Changing a minibinder against an SCP2 domain-containing protein

The target is an SCP2 domain-containing protein from unclassified Candidatus Aminicenantes.

Target sequence: MAYFKDEKEMLDVQRAFFSKVASDPEVGPQLRASKLIIRFISRDPEGTVTIDCRGAAEEGKYFGVAFGESPLSPDITLTTSADLGHEFWLGKANMVNALFSGKAKASGDVSLAMKFLPSLKRIAAIYKQVLTALDRQDLLLK

Starting binder sequence: MSKKEILKKIEKLYKLILKDIMKKGLIEDNEKIKEKIEEFRELIREVVKNKELVEEALKYFDDYEKRYELDGDAEAIKNIKELIKEFAEEN

Predicted starting complex, target first:
């Protein structure tokens, strides 16, 4: 069964999640230092988020986050189902294997994404904290 | 081609593809990498046609890990075993 009932449910989670990552004093600066623009495209439900580690960020944030259409040209685009994306943020997905199986598609300089591997553990912890704060423990993997 | 030869080719092709991805960084923009990935998928499908073949493939990679005790290859072998299980579930 799909994790998210609709786009709104997914975006409510994603807005809280990326806001908390962008303000996190540990991973926020690490992402900012990458100077990458990264786009995540979700299907079933549809959704797009663009992470801007080069442009100006709001006060208290280390990087910009845009949902939906963005004029920015990403260095990396990753396309997955919403379910696979959810598993990825929980730290439960093997994205390399997803590329091999075709469950994920990537374009751009994928080697640059390796800069984020050390951050993924902290990012997953933030994702779980956000789910708990939203009273959505039902979205944790069983 | 023998089952053992197919399994060896799976391991070698996985590593070659990953090396190409890391060197070139353009999966969807690189037709040669995409062709290698499709070849890899076809080899995996050959070894997951039934439960007996899946068990043999997983045993091969389990035995491979024990023989070499390699830190560099251990991640690749783990990932290949996961892909075998994933494709087997599609059947």
């Amino acid at each position: 069964m799909a994790y998210f009932k609709d786009e709104k449910e997914m975006l409510d989670v994603q807005r809280a999640f990326f806001s908390k990552v962008a303000s996190d004093p540990e991973v926020g600066p690490q992402l900012r230092a990458s100077k990458l623009i990264i786009r995540f495209i979700s299907r079933d439900p549809e959704g797009t988020v663009t992470i801007d580690c080069r442009g100006a960020a709001e006060e208290g944030k280390y990087f910009g986050v845009a949902f939906g259409e963005s004029p920015l040209s990403p260095d990396i685009t990753l396309t997955t189902s919403a379910d696979l994306g959810h598993e990825f943020w929980l730290g439960k997905a093997n994205m390399v294997n997803a590329l091999f199986s075709g469950k994920a598609k990537a374009s751009g300089d994928v080697s640059l994404a390796m800069k984020f591997l050390p951050s993924l553990k902290r990012i997953a912890a933030i994702y779980k904290q956000v789910l708990t704060a939203l009273d959505r423990q039902d979205l944790l993997l069983k | 081609m023998s089952k053992k030869e197919i399994l060896k080719k799976i391991e070698k092709l996985y590593k070659l593809i990953l090396k190409d991805i890391m060197k070139k960084g353009l999966i969807e923009d690189n037709e040669k990498i995409k062709e290698k990935i499709e070849e890899f998928r076809e080899l995996i499908r050959e070894v997951v046609k039934n439960k007996e073949l899946v068990e043999e493939a997983l045993k091969y990679f389990d035995d491979y890990e024990k023989r070499y005790e390699l830190d560099g290859d251990a991640e690749a072998i783990k990932n290949i075993k996961e892909l075998i299980k994933e494709f087997a579930e599609e059947n």

Every structure and every effect on binding described here is a computed prediction, not a measurement.

Trial 1. Changing asparagine 79 to tyrosine, in the binder's helix 4, leaves a far weaker predicted binder than the starting design, which is the reference until something beats it. Asn79 hydrogen bonds to target Asn94 and lies against target Asn97, with a backbone hydrogen bond there too. With tyrosine, the binder cannot be placed reliably on the target. A large ring probably does not fit where the small amide sits.

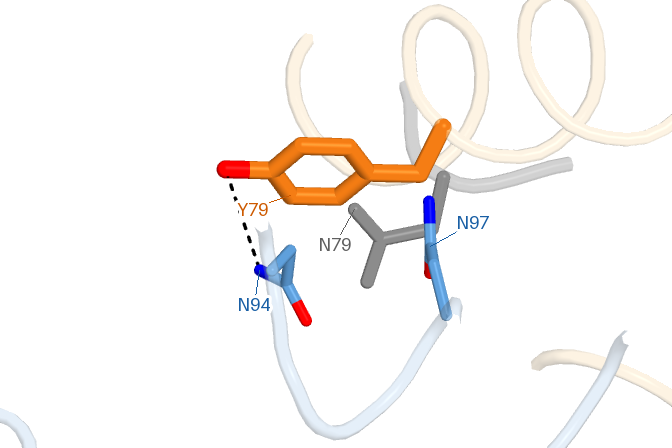
Asparagine 79 to tyrosine, with the old side chain in gray, the new one in orange, and target Asn94 and Asn97 in blue. These views use one predicted model apiece and draw its polar contacts as dashes; the text follows the consensus of the predictions, so the two can differ.

Trial 2. When glycine 25 is changed to leucine, in the binder's loop after helix 1, predicted affinity slips. Gly25 makes a main-chain hydrogen bond with target Val110, whereas Leu25 only grazes target Gly108. Glycine allows backbone shapes that other residues resist, so leucine may disturb the loop without offering useful packing in return.

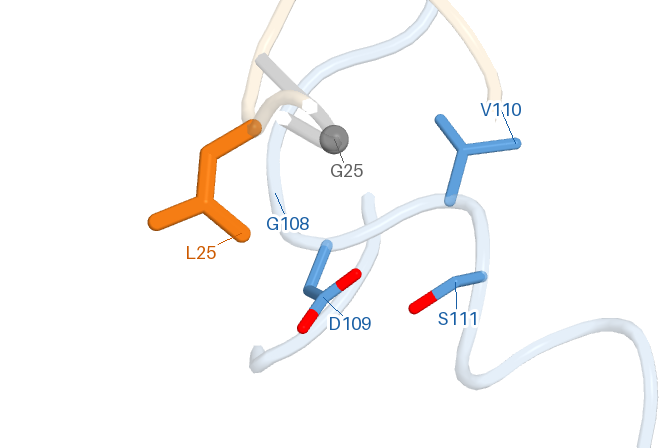
Glycine 25 to leucine, beside target Gly108, Asp109, Val110 and Ser111.

Trial 3. For tyrosine 14 to tryptophan together with arginine 41 to threonine, modelled binding is much lower. In the reference, Tyr14 on binder helix 1 hydrogen bonds to target Asn97 and rests on target Phe100, while Arg41 on helix 2 bonds to the Phe100 backbone. The variant gives no trustworthy complex. Tryptophan may be too bulky or threonine too short, but the trial cannot separate them.

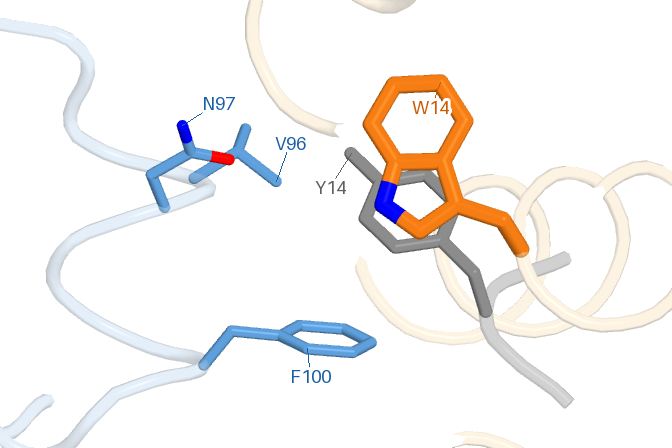
Tyrosine 14 to tryptophan, with target Val96, Asn97 and Phe100.

Trial 4. Changing isoleucine 27 to leucine, in the binder loop, leaves a binder predicted to be about equally good. Both side chains lean on target Leu99, which suggests this hydrophobic contact cares little about where the side chain branches. The reference keeps Ile27.

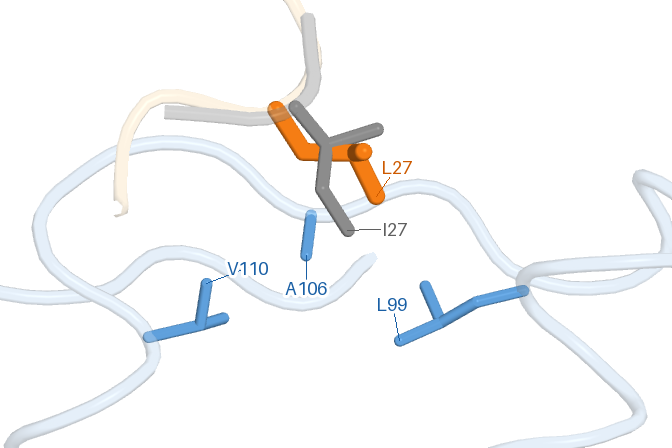
Isoleucine 27 to leucine, near target Leu99, Ala106 and Val110.

Trial 5. With tyrosine 14 changed to glutamate, expected affinity falls steeply. The tyrosine's contacts with target Asn97 and Phe100 give way to a complex too uncertain to interpret. A likely reason is that a carboxylate, which prefers water, is a poor neighbour for the target's phenyl ring.

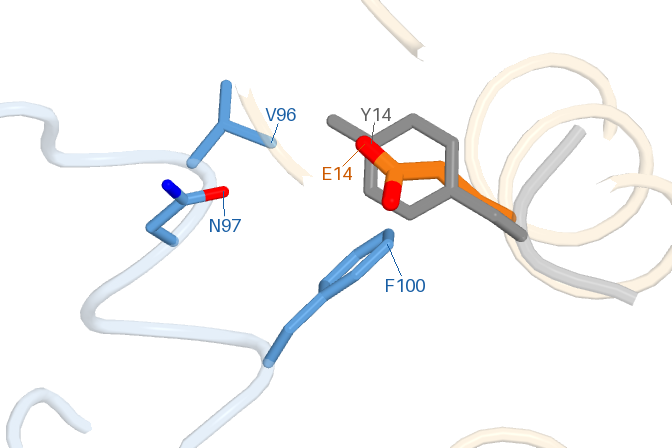
Tyrosine 14 to glutamate, with target Val96, Asn97 and Phe100.

Trial 6. For leucine 83 to glutamine, in binder helix 4, computed binding is far lower. Leu83 touches both Asn97 and Phe100 of the target. Gln83 stays against Asn97 and hydrogen bonds to its backbone but lets go of Phe100, and binder Tyr14 loses its bond to Asn97. The new polar contact apparently cannot make up for the lost hydrophobic one.

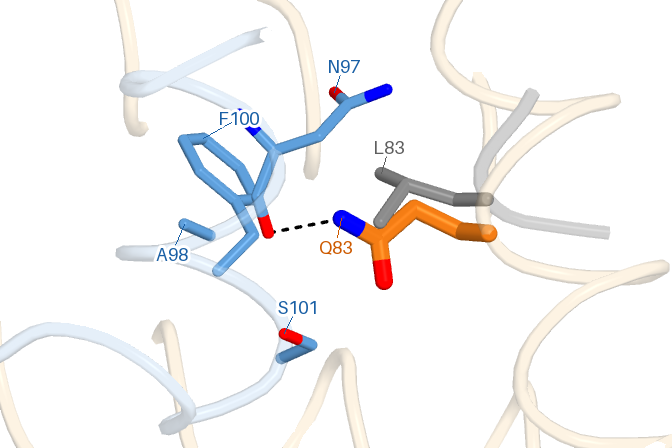
Leucine 83 to glutamine, facing target Asn97, Ala98, Phe100 and Ser101.

Trial 7. Changing asparagine 79 to threonine leaves a much weaker binder in the prediction. Thr79 still bonds to target Asn94 and touches target Asn97, but the backbone hydrogen bond is gone. Despite some new contacts elsewhere, binder Ile37 comes away from target Phe100 and binder Glu86 stops packing against target Lys103. Since tyrosine also fares badly, asparagine's particular shape seems to help seat the binder.

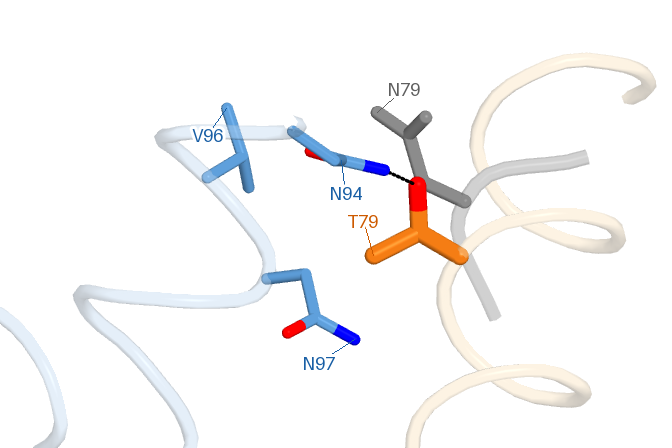
Asparagine 79 to threonine, with target Asn94, Val96 and Asn97.

Trial 8. When isoleucine 37 is changed to leucine, in binder helix 2, predicted affinity climbs. Either residue contacts target Phe100, but with leucine, binder Glu28 reaches target Ser107, binder Asp29 bonds to the backbone of target Gly108, and binder Arg41 meets target Ser101. Moving the branch point may let the helix and loop settle better. The bond from binder Tyr14 to target Asn97 disappears, so it looks dispensable. This design becomes the reference.

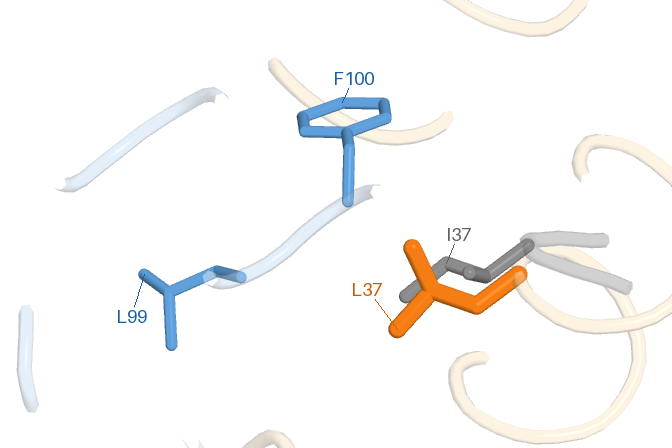
Isoleucine 37 to leucine, beside target Leu99 and Phe100.

Trial 9. For isoleucine 27 to valine, modelled binding is about steady. In the new reference, Ile27 lies against target Leu99 and Ala106, while the shorter valine only brushes target Ala106 and Val110. Close hydrophobic packing here seems to contribute little. The change is not kept.

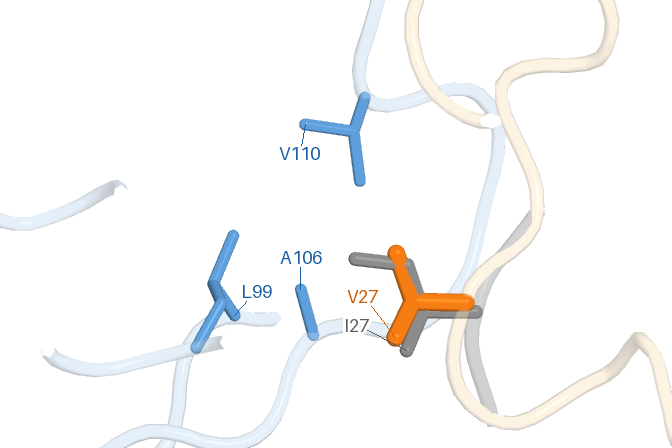
Isoleucine 27 to valine, near target Leu99, Ala106 and Val110.

Trial 10. Changing tyrosine 14 to leucine leaves a far weaker predicted binder. Tyr14 rests on target Phe100 in the reference, and with leucine no dependable binding arrangement emerges. Being hydrophobic is apparently not enough at this position, and the size or flat face of the ring may matter.

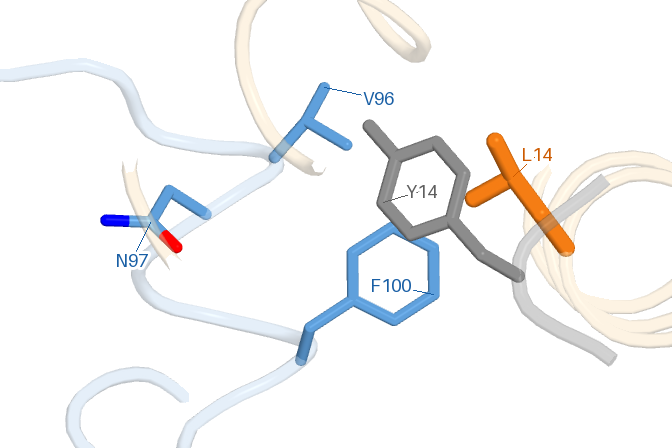
Tyrosine 14 to leucine, with target Val96, Asn97 and Phe100.

Trial 11. With methionine 22 changed to valine in helix 1 and glutamate 28 to proline in the loop, the binder's expected affinity is roughly preserved. Val22 keeps the contact with target Met114. Glu28 runs along target Lys105, Ala106 and Ser107, with a main-chain hydrogen bond to Ala106. Proline has no backbone NH to donate and instead sits against target Ala106 and Val110. Binder Gly25 also loses its bond to Val110, so the loop seems to trade one set of contacts for a comparable one. Neither change is carried forward.

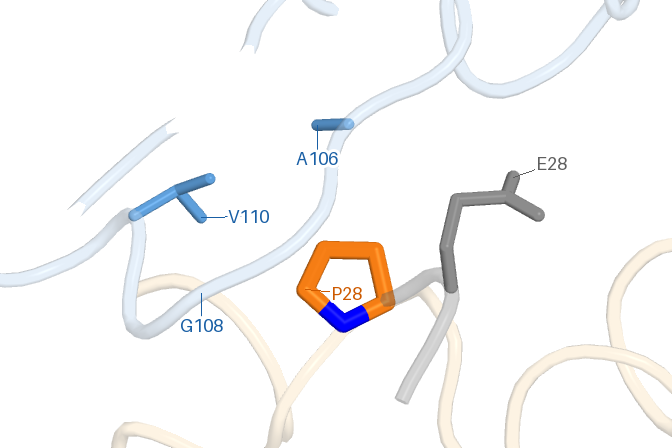
Glutamate 28 to proline, with the old binder laid onto the new pose beside target Ala106, Gly108 and Val110.

Trial 12. For arginine 41 to phenylalanine, computed binding is much lower. Arg41 hydrogen bonds to the backbone of target Leu99 and Phe100 and touches target Ser101. Phenylalanine packs against Phe100 and Ser101 but cannot make those bonds, and binder Glu28 loses its hold on target Lys105 and Ala106. The target's backbone carbonyls here probably need a hydrogen bond donor more than extra packing.

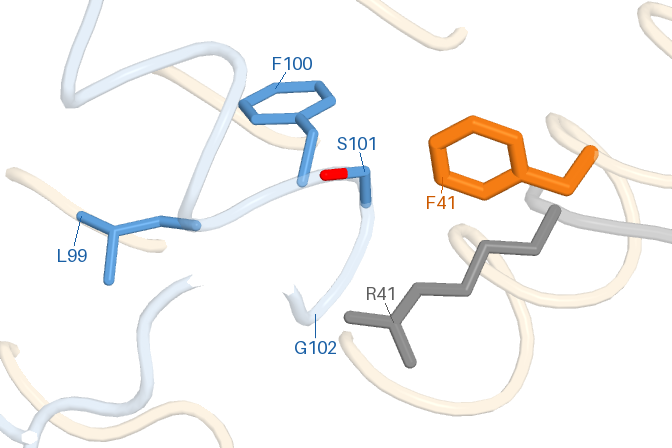
Arginine 41 to phenylalanine, with target Leu99, Phe100, Ser101 and Gly102.

Trial 13. Changing phenylalanine 40 to valine and arginine 41 to asparagine, both in helix 2, leaves a binder predicted to be far weaker. Phe40 sits against target Phe100, which valine scarcely reaches. Asn41 keeps the bond to the Phe100 backbone but not the one to target Leu99. Farther off, the salt bridge from binder Glu86 to target Lys103 is among the losses. Both shorter side chains could contribute, in unknown shares.

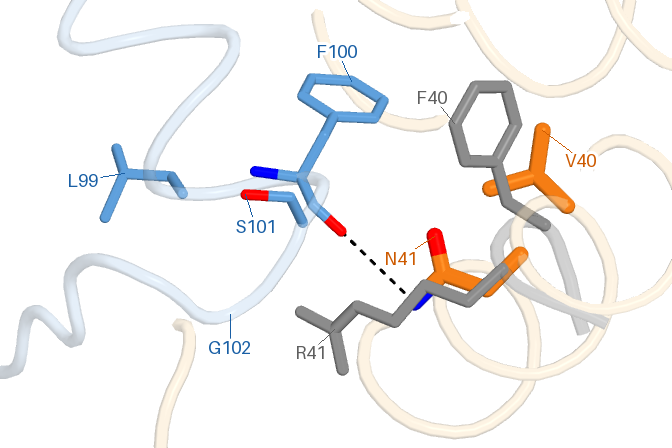
Arginine 41 to asparagine and phenylalanine 40 to valine, with target Leu99 through Gly102.

Trial 14. When tyrosine 14 is changed to valine, predicted affinity drops sharply. Valine still contacts target Phe100, but binder Asn79 loses its backbone hydrogen bond with target Asn97. Taken with the other replacements at position 14, this suggests that tyrosine fills the space in a way that also supports the neighbouring contacts.

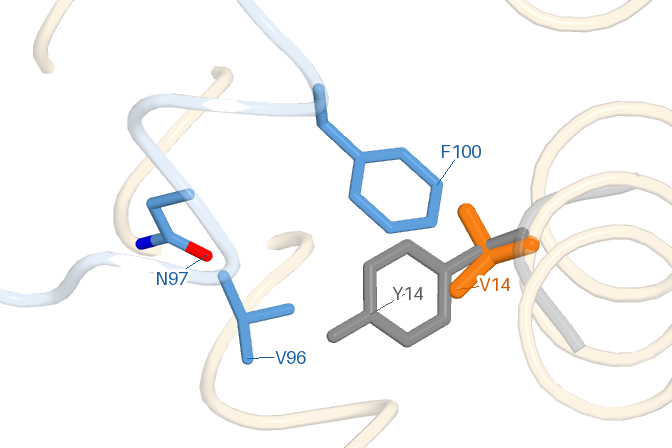
Tyrosine 14 to valine, with target Val96, Asn97 and Phe100.

Trial 15. For leucine 83 to threonine, modelled binding is lower. Where leucine spans target Asn97 and Phe100, threonine makes only glancing contact with Asn97, and binder Asn79 again loses its backbone hydrogen bond. As with glutamine, the cost plausibly comes from a polar replacement that no longer covers Phe100.

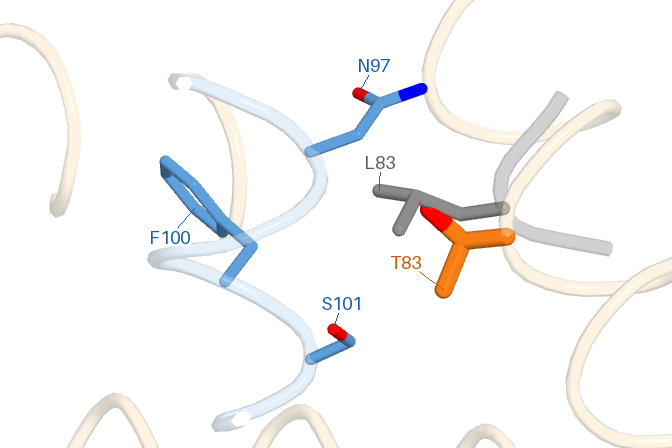
Leucine 83 to threonine, facing target Asn97, Phe100 and Ser101.

Trial 16. Changing lysine 24 to glycine and glutamate 28 to proline, both in the loop, leaves a binder expected to be about as good. Lys24 has no consistent target contact, and glycine just skims target Asp109 and Ser111. Pro28 gives up glutamate's contacts along the target strand and hardly meets target Gly108. Binder Leu26 moves from Gly108 to target Val110. The contacts do not explain why the losses cost so little. The reference stays.

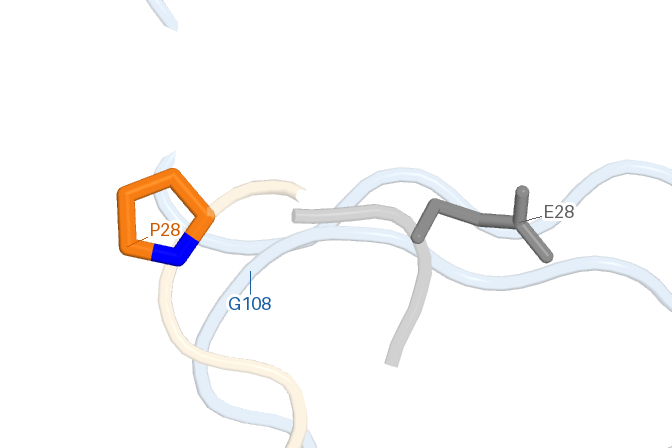
Glutamate 28 to proline near target Gly108, with the old binder laid onto the new pose.

Trial 17. With isoleucine 21 changed to glutamate in helix 1 and glutamate 82 to alanine in helix 4, the binder's computed affinity plunges. Ile21 lightly touches target Val110, and Glu82 hydrogen bonds to target Asn94 and Asn97. Neither replacement keeps a consistent contact, and binder Met22, Gly25 and Ile27 lose contacts too. The cause could be the missing bonds, a new charge near a hydrophobic surface, or both.

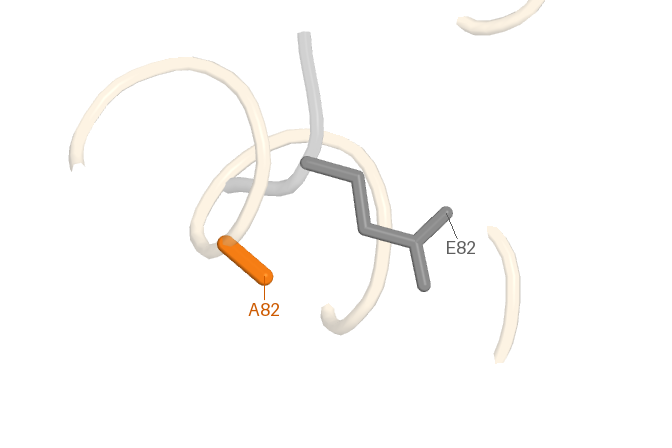
Glutamate 82 to alanine, with the old binder laid onto the new pose and no target residue close enough to draw.

Trial 18. For isoleucine 17 to tryptophan, in binder helix 1, predicted binding is far lower. Both residues contact target Phe100. Tryptophan brings a few new contacts elsewhere, but binder Leu83 parts from Phe100 and binder Glu82 loses its bond to target Asn97. The large indole probably crowds the pocket and disturbs the fit of helix 4.

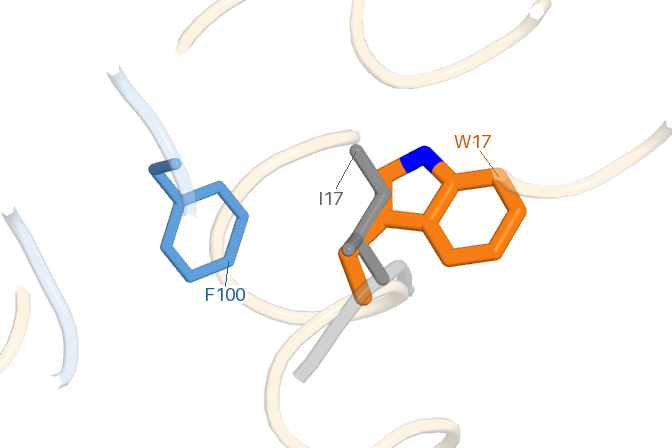
Isoleucine 17 to tryptophan, beside target Phe100.

Trial 19. Changing isoleucine 27 to threonine and glutamate 28 to proline leaves a stronger predicted binder. Position 27 moves from target Leu99 and Ala106 to target Gly108. Pro28 gives up the main-chain bond to Ala106 and nestles against Ala106 and target Val110, while binder Asp29 now pairs with the Ala106 backbone and touches target Ser107. Binder Gly25 loses its bond to Val110, and Asp29 its bond to Gly108. Proline brings no gain in its other pairings and threonine is never tried alone, so the benefit may come from threonine or from the combination. Both changes are kept.

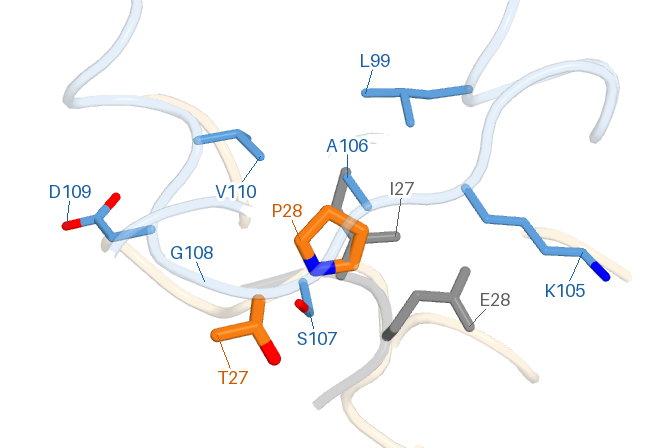
Glutamate 28 to proline and isoleucine 27 to threonine, with target Leu99 and Lys105 through Val110.

The best design overall is the one from trial 19, carrying isoleucine 27 to threonine, glutamate 28 to proline and isoleucine 37 to leucine. It is predicted to bind far better than the starting design, and its interface is modelled with confidence.

Final binder sequence: MSKKEILKKIEKLYKLILKDIMKKGLTPDNEKIKEKLEEFRELIREVVKNKELVEEALKYFDDYEKRYELDGDAEAIKNIKELIKEFAEEN

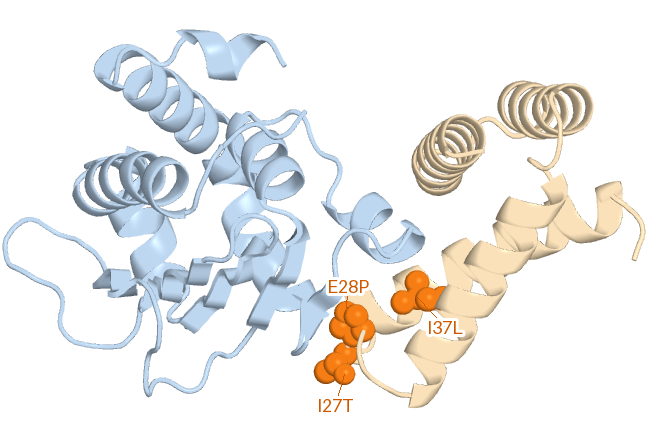
The whole final complex, with the target in pale blue, the binder in pale orange and the side chains that differ from the start as orange spheres.

Above all, the predictions favor a closely fitted hydrophobic pocket around target Phe100, formed by binder Tyr14, Ile17, Leu18, Leu37, Phe40 and Leu83. Shape counts as well as hydrophobicity. Tyrosine at 14 does far better than leucine, valine or glutamate, leucine beats isoleucine at 37, and tryptophan at 17 and polar residues at 83 are best avoided.

Around that pocket, they favor specific polar partners: a long hydrogen bond donor, binder Arg41, for the backbone of target Leu99 and Phe100, and a small amide, binder Asn79, for target Asn94 and Asn97. An aromatic replacement is very costly at either position. The final model also has binder Glu82 bonding to those two asparagines, and binder Glu86 and Glu90 forming salt bridges with target Lys103, though no trial isolates their value.

The binder loop facing target Ala106 through Val110 has the most room for change. Leucine at 25 is disfavored, but several loop arrangements come out about equal. The predictions prefer Thr27 together with Pro28, with binder Asp29 supplying the main-chain bond to the target strand.